Editing an antibody Fv against a HicA family toxin

The target is a type II toxin-antitoxin system HicA family toxin from the Parcubacteria group.

Target sequence: MSRLKNWSFKDLENFLRDYKFNLGHIEGSHYFFNGRVNGIDRVVQVIYSKKEKGGQSDKTMKFAVKHSGIPKEYFMEWKASRSVHNEIID

Starting antibody, heavy and light variable domains, each numbered sequentially from its first residue: VH: EVQLVESGPGLVQPSQSLSITCTVSGFEFKYSRIHWVRQSPGKGLEWLGVIRVLDRTIYNAAFISRLSITKDNSKSQVFFKMNSLQPNDTAVYYCDRPNNGPNGVAYWGQGTLVTVSA VL: DVLMTQSPLSLPVSLGDQASISCRSSQTLLHSNGHNYLEWYLQKPGQSPKLLIYKASNRAYGVPDRFSGSGSGTDFTLKISRVEAEDLGVYYCFQSLHRQDTFGGGTKLEIK

All structures and binding effects described here are computed estimates, not measurements, and would need experimental confirmation.

Round 1 made two edits in CDR-H3, heavy N99S and heavy N100F. The double variant was expected to be a stronger binder than the starting design, and both edits were carried forward. Heavy N99 had no steady contact with the target, and neither did S99. Heavy N100 had packed against S81 of the target, while F100 sat more loosely near S81, R82 and S83. The larger aromatic ring may shield more of this surface, but the contacts alone do not explain the gain, and the two edits were not separated.

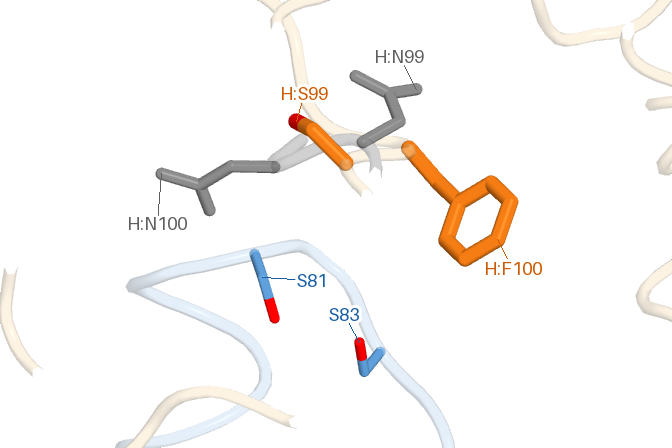
Close-up of heavy N99S and N100F, with the old binder laid onto the new pose: old side chains gray, new ones orange, target residues S81 and S83 blue. The close-ups each come from a single predicted structure, whose polar contacts are dashed; the text goes by what most predictions agree on, which may be fewer bonds.

Round 2 made one edit in CDR-H2, heavy V53L. It was predicted to destabilize the complex severely, so the incumbent stayed. V53 had packed against E73, Y74 and E77 on a target helix. With leucine there, the modelling did not settle on a reliable pose, so no new contacts can be described. Leucine is just as greasy but larger, so a likely reason is that the space beside this helix suits a small side chain.

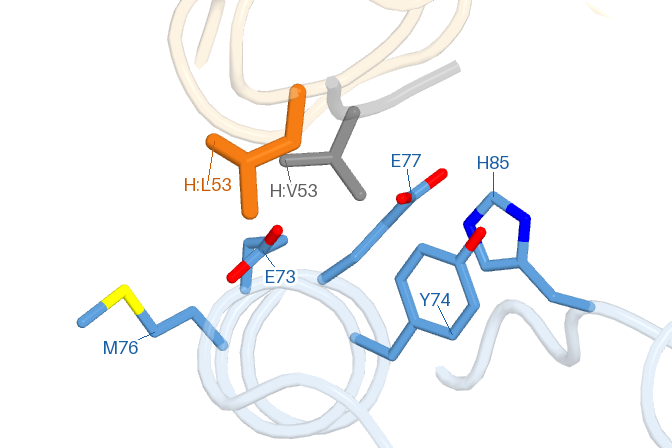
Close-up of heavy V53L with target residues E73, Y74, M76, E77 and H85.

Round 3 combined heavy Y31R in CDR-H1, heavy R97P in CDR-H3 and light N33W in CDR-L1. The variant scored far below the incumbent and was dropped. Before the edits, heavy Y31 packed on M76 of the target, heavy R97 lay loosely near A80, and light N33 hydrogen-bonded to D18. No trustworthy pose emerged afterward. Swapping a compact polar asparagine for a bulky tryptophan may have disturbed the contact with D18, but any of the three edits could be responsible.

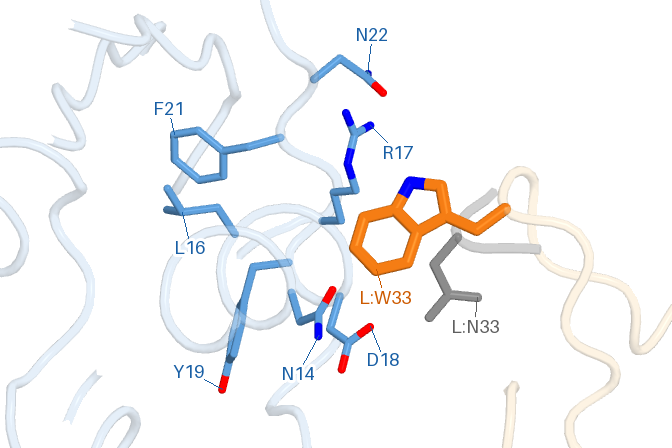
Close-up of light N33W, the variant laid onto the earlier design's pose, with target residues N14, L16, R17, D18, Y19, F21 and N22.

Round 4 paired heavy L54V in CDR-H2 with heavy G101E in CDR-H3. Together they were expected to give a much weaker binder, and the incumbent was kept. L54 had packed against E73 of the target, and G101 had rested lightly near S81 and R82. The prediction for the variant was too uncertain to show what replaced those contacts. Glycine has no side chain, so a glutamate at 101 may simply have needed room that was not there, though the shorter valine at 54 could also have contributed.

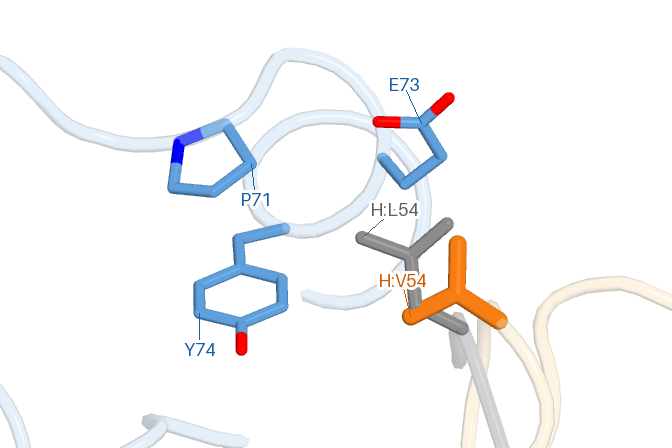
Close-up of heavy L54V with target residues P71, E73 and Y74.

Round 5 made a single edit in CDR-L3, light L97E. It was predicted to destabilize the complex by a wide margin and was not kept. The backbone of L97 had hydrogen-bonded to N86 in a target loop, and no dependable pose was found with glutamate in its place. Because that bond did not use the side chain, the old contacts do not explain why the change from greasy to acidic was so costly.

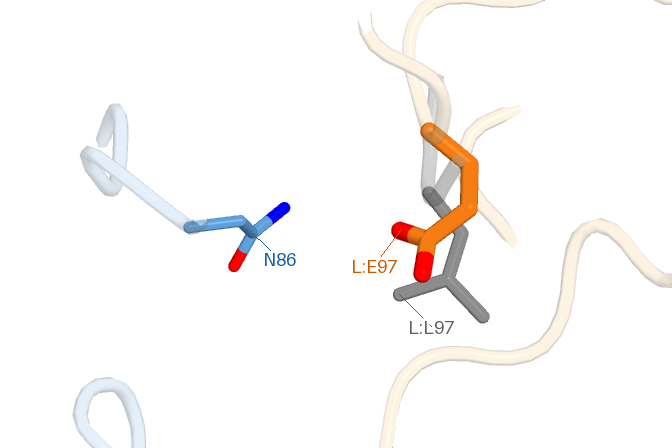
Close-up of light L97E with target residue N86.

Round 6 brought together heavy R52T in CDR-H2, heavy F100E in CDR-H3 and light S32E in CDR-L1. This variant scored far below the incumbent, which remained in place. R52 had been doing a good deal of work, hydrogen-bonding to H85, packing against it and forming a salt bridge with E87 of the target. F100 sat loosely near S81, R82 and S83, and light S32 near K20. No confident arrangement was recovered. Threonine carries no charge to pair with E87, which is a plausible part of the loss, but the round cannot assign blame.

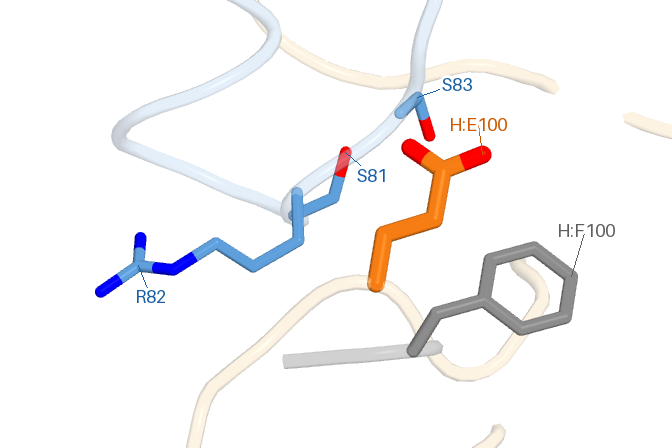
Close-up of heavy F100E, the variant laid onto the earlier design's pose, with target residues S81, R82 and S83.

Round 7 joined heavy R33H in CDR-H1 to heavy F100Y in CDR-H3. The pair was expected to be a far weaker binder and was set aside. In the incumbent, the R33 side chain hydrogen-bonded to S83 and to the backbone of V84, and also packed on S83. F100 had only loose contacts with S81, R82 and S83. The new pose could not be trusted. Histidine is shorter than arginine and often uncharged, so it may not have replaced those bonds, but the tyrosine changed at the same time.

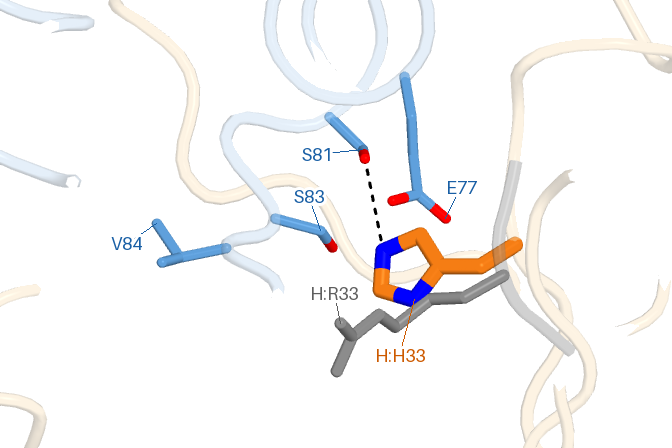
Close-up of heavy R33H with target residues E77, S81, S83 and V84.

Round 8 made three heavy-chain edits, R33K, V53L and G101R. The variant was predicted to destabilize the complex severely, and the incumbent held. This time the pose could be read. K33 was left with only loose contacts to S81 and S83 of the target. L53 still packed on E73 and E77, and its backbone hydrogen-bonded to E77, but it no longer packed on Y74. R101 found no steady partner. Heavy R52 exchanged its salt bridge with E87 for one with E77, and heavy L54 and P102 lost their packing on E73 and R82. Lysine keeps the positive charge but can form fewer hydrogen bonds than arginine, which may be one reason among several.

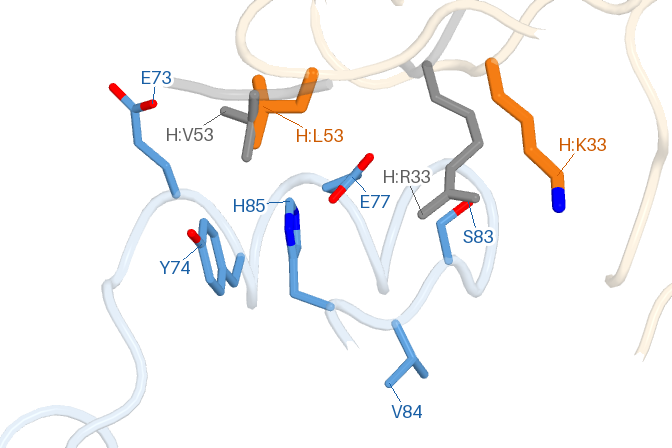
Close-up of heavy V53L and R33K with target residues E73, Y74, E77, S83, V84 and H85.

Round 9 combined heavy R33E, heavy F100Y and heavy P102E. It scored far below the incumbent and went no further. R33 had the bonds to S83 and V84 described above, F100 had its loose contacts, and P102 in CDR-H3 packed on R82 of the target. No reliable pose was obtained. Glutamate reverses the charge at 33, on a face of the target that includes the acidic E77 and E87, so repulsion is a reasonable suspicion. The other two edits prevent a firm conclusion.

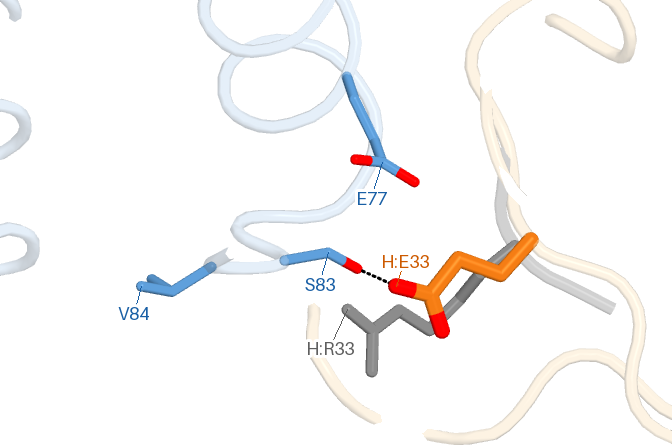
Close-up of heavy R33E with target residues E77, S83 and V84.

Round 10 made heavy Y31L and R33L in CDR-H1 together with heavy L54M in CDR-H2. The result was expected to be a much weaker binder, so nothing changed in the incumbent. Y31 had packed on M76, R33 had bonded to S83 and V84, and L54 had packed on E73. The variant's position on the target was left unresolved. Leucine at 33 cannot form arginine's hydrogen bonds or carry its charge, which probably hurt, but the round did not isolate that edit.

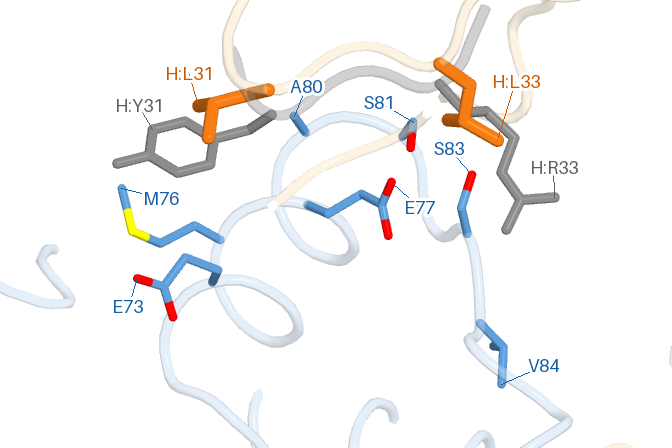
Close-up of heavy Y31L and R33L with target residues E73, M76, E77, A80, S81, S83 and V84.

Round 11 paired heavy R56G in CDR-H2 with heavy F100M in CDR-H3. The two were predicted to destabilize the complex by a large margin and were rejected. R56 had hydrogen-bonded to Y74 and packed on H85 of the target, while F100 lay near S81, R82 and S83. Again no pose could be relied on. Glycine removes the whole arginine side chain, and with it the means to make those contacts. Methionine also removed the aromatic ring at 100, and its share is unknown.

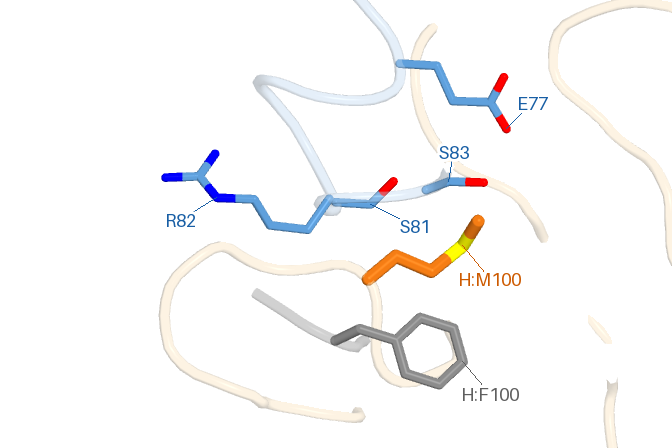
Close-up of heavy F100M with target residues E77, S81, R82 and S83.

Round 12 made one edit in CDR-H3, heavy R97M. It scored below the incumbent, a plain loss but not a collapse, and was not adopted. R97 had been only loosely near A80 of the target, and M97 made no steady contact. Elsewhere, heavy R52 moved its salt bridge from E87 to E77 and packed there, and the backbone of heavy V53 gained a hydrogen bond to E77. These changes do not clearly account for the loss. The missing positive charge may matter at longer range, but that is a guess.

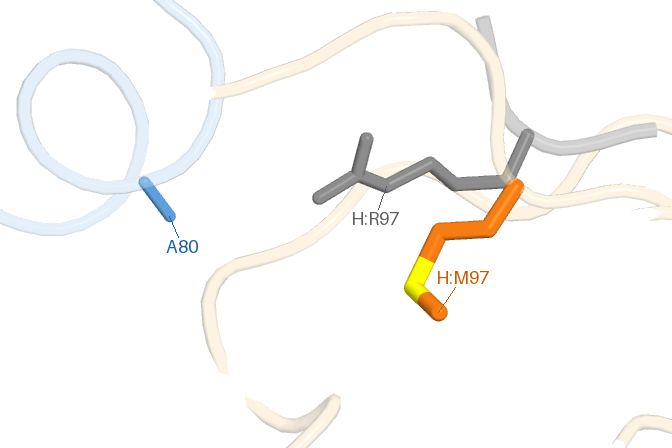
Close-up of heavy R97M with target residue A80.

Round 13 combined heavy Y31L, heavy G101D and light L97V. The variant was expected to be a weaker binder, and the incumbent stayed. Much of the local contact survived: L31 still packed on M76, and the backbone of light V97 still hydrogen-bonded to N86. D101 packed on R82 of the target, and heavy F100 packed on S81. In exchange, heavy R33 lost its packing on S83 and heavy P102 its packing on R82. Those losses may have outweighed the gains, but no single edit can be held accountable.

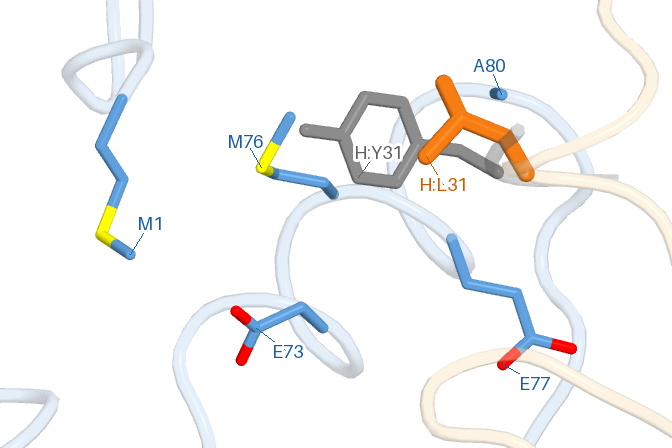
Close-up of heavy Y31L with target residues M1, E73, M76, E77 and A80.

Round 14 made heavy R52G and R56H in CDR-H2 along with light H31P in CDR-L1. It was predicted to destabilize the complex severely and was discarded. R52 had engaged H85 and E87, R56 had engaged Y74 and H85, and the light H31 side chain had hydrogen-bonded to the backbone of D18 while packing on D18 and K20 of the target. No convincing pose replaced this. Glycine at 52 gives up the charge that had paired with E87, a likely contributor alongside the other two edits.

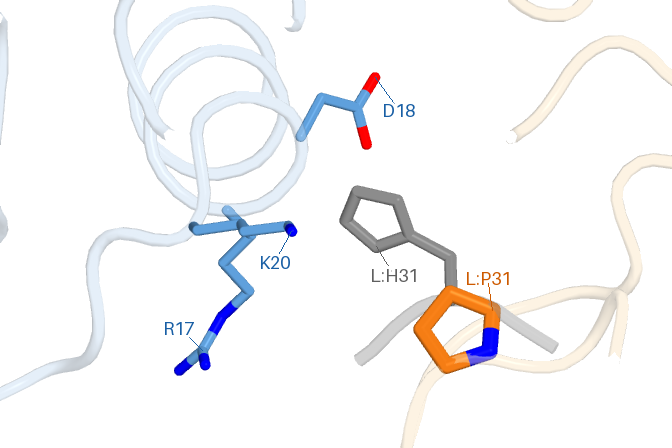
Close-up of light H31P, the variant laid onto the earlier design's pose, with target residues R17, D18 and K20.

Round 15 brought together heavy P98K in CDR-H3, light N36S in CDR-L1 and light L97E in CDR-L3. The combination was expected to be a stronger binder, and all three edits joined the incumbent. K98 came loosely near S81 of the target, S36 made no steady contact, and E97 stayed only loosely near N86. The side chain of heavy S99 gained a hydrogen bond to the backbone of A80, while heavy R33 lost its bond to S83 and heavy P102 its packing on R82. This balance does not explain the gain. Light L97E had fared very badly alone in round 5, so its effect appears to depend on its surroundings.

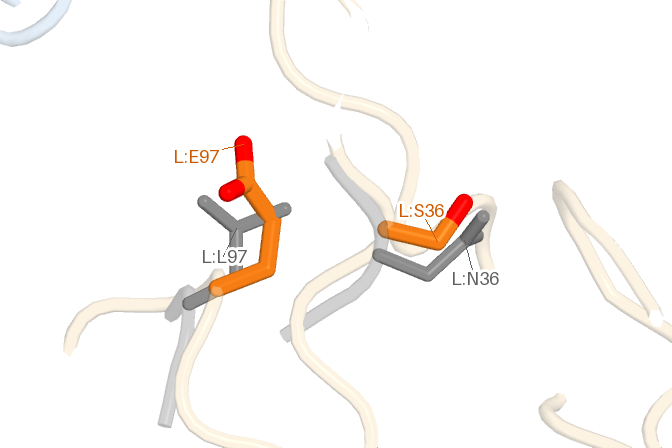
Close-up of light L97E and N36S, with no target residue close enough to be drawn.

Round 16 made one edit, heavy F100Y. It scored level with the incumbent, which was retained. In both versions the backbone at 100 hydrogen-bonded to the backbone of S81, and Y100 also packed on R82 of the target. Tyrosine keeps the aromatic ring, so the added hydroxyl apparently changed little.

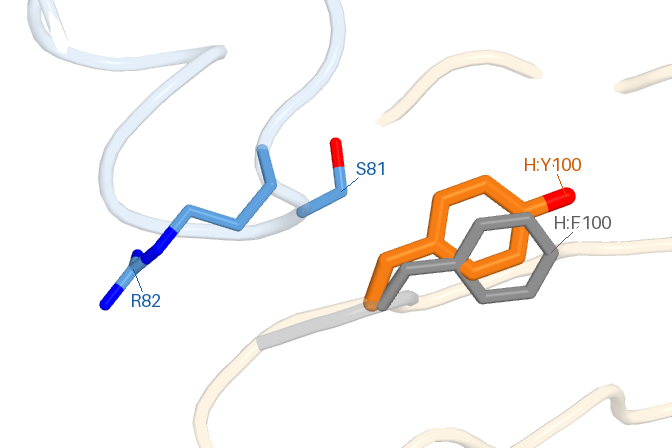
Close-up of heavy F100Y with target residues S81 and R82.

Round 17 made one edit in CDR-L3, light D101N. It was predicted to stabilize the complex and was carried forward. D101 had no steady contact, whereas N101 came loosely near H85 of the target. The pose also shifted. Heavy R33 gave up its contacts with S83 and the backbone of V84 and packed on E77, while heavy R52 traded its hydrogen bond to H85 for one to Y19 and packed on Y74. Removing a negative charge may have eased the approach to this partly acidic surface.

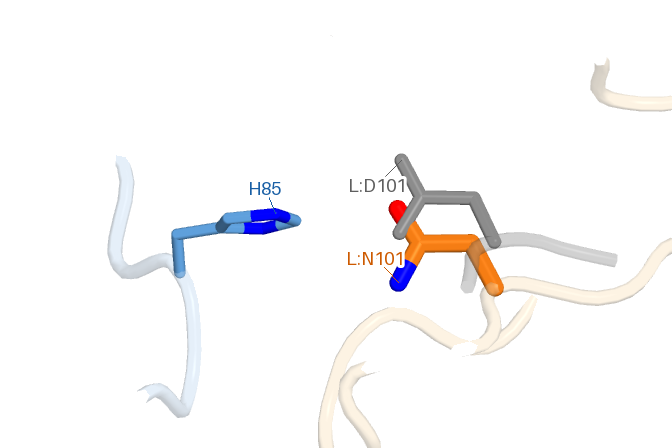
Close-up of light D101N with target residue H85.

The round 17 design was the overall best, and it was expected to be a far stronger binder than the starting antibody. It carries heavy P98K, N99S and N100F, and light N36S, L97E and D101N.

Final antibody, heavy and light variable domains: VH: EVQLVESGPGLVQPSQSLSITCTVSGFEFKYSRIHWVRQSPGKGLEWLGVIRVLDRTIYNAAFISRLSITKDNSKSQVFFKMNSLQPNDTAVYYCDRKSFGPNGVAYWGQGTLVTVSA VL: DVLMTQSPLSLPVSLGDQASISCRSSQTLLHSNGHSYLEWYLQKPGQSPKLLIYKASNRAYGVPDRFSGSGSGTDFTLKISRVEAEDLGVYYCFQSEHRQNTFGGGTKLEIK

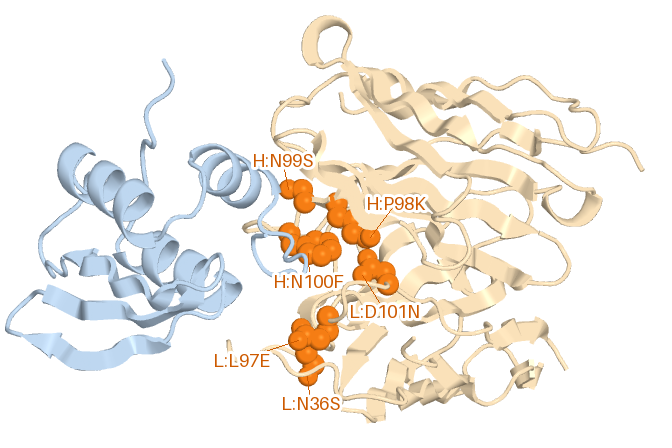
The whole final complex, with the target pale blue, the binder pale orange and the side chains that differ from the start shown as orange spheres.

The predictions favor a binder that presents arginines to the acidic side of this target. In the final model, heavy R33 pairs with E77, R52 with E77 and E87, and R56 with D90. Every replacement at these positions did much worse, including lysine at 33, though always alongside other edits. Between the arginines, heavy V53 packs against the helix at E73, Y74 and E77. Valine is favored there, since leucine alone was very costly. Heavy Y31 on M76 and L54 on P71 and E73 add packing, and no substitute at either was part of an improved design.

In CDR-H3, an aromatic residue at heavy 100 suits the stretch around S81, with phenylalanine and tyrosine predicted to be equivalent. Glutamate and methionine appeared there only in failed combinations. G101 is best left as glycine, because acidic and basic replacements all came with losses, though never alone. R97 is also worth keeping, even though its contact is slight.

On the light chain, small polar or hydrogen-bonding side chains at H31 and N33 suit D18, and the predictions give no support for proline or tryptophan there, again with the doubt that comes from combined edits. Position 97 contacts N86 through its backbone, and its best side chain depends on the rest of the design. At light 101, neutral asparagine is favored over aspartate. The main things to avoid are losing or reversing the heavy-chain arginine charges and adding bulk at heavy V53.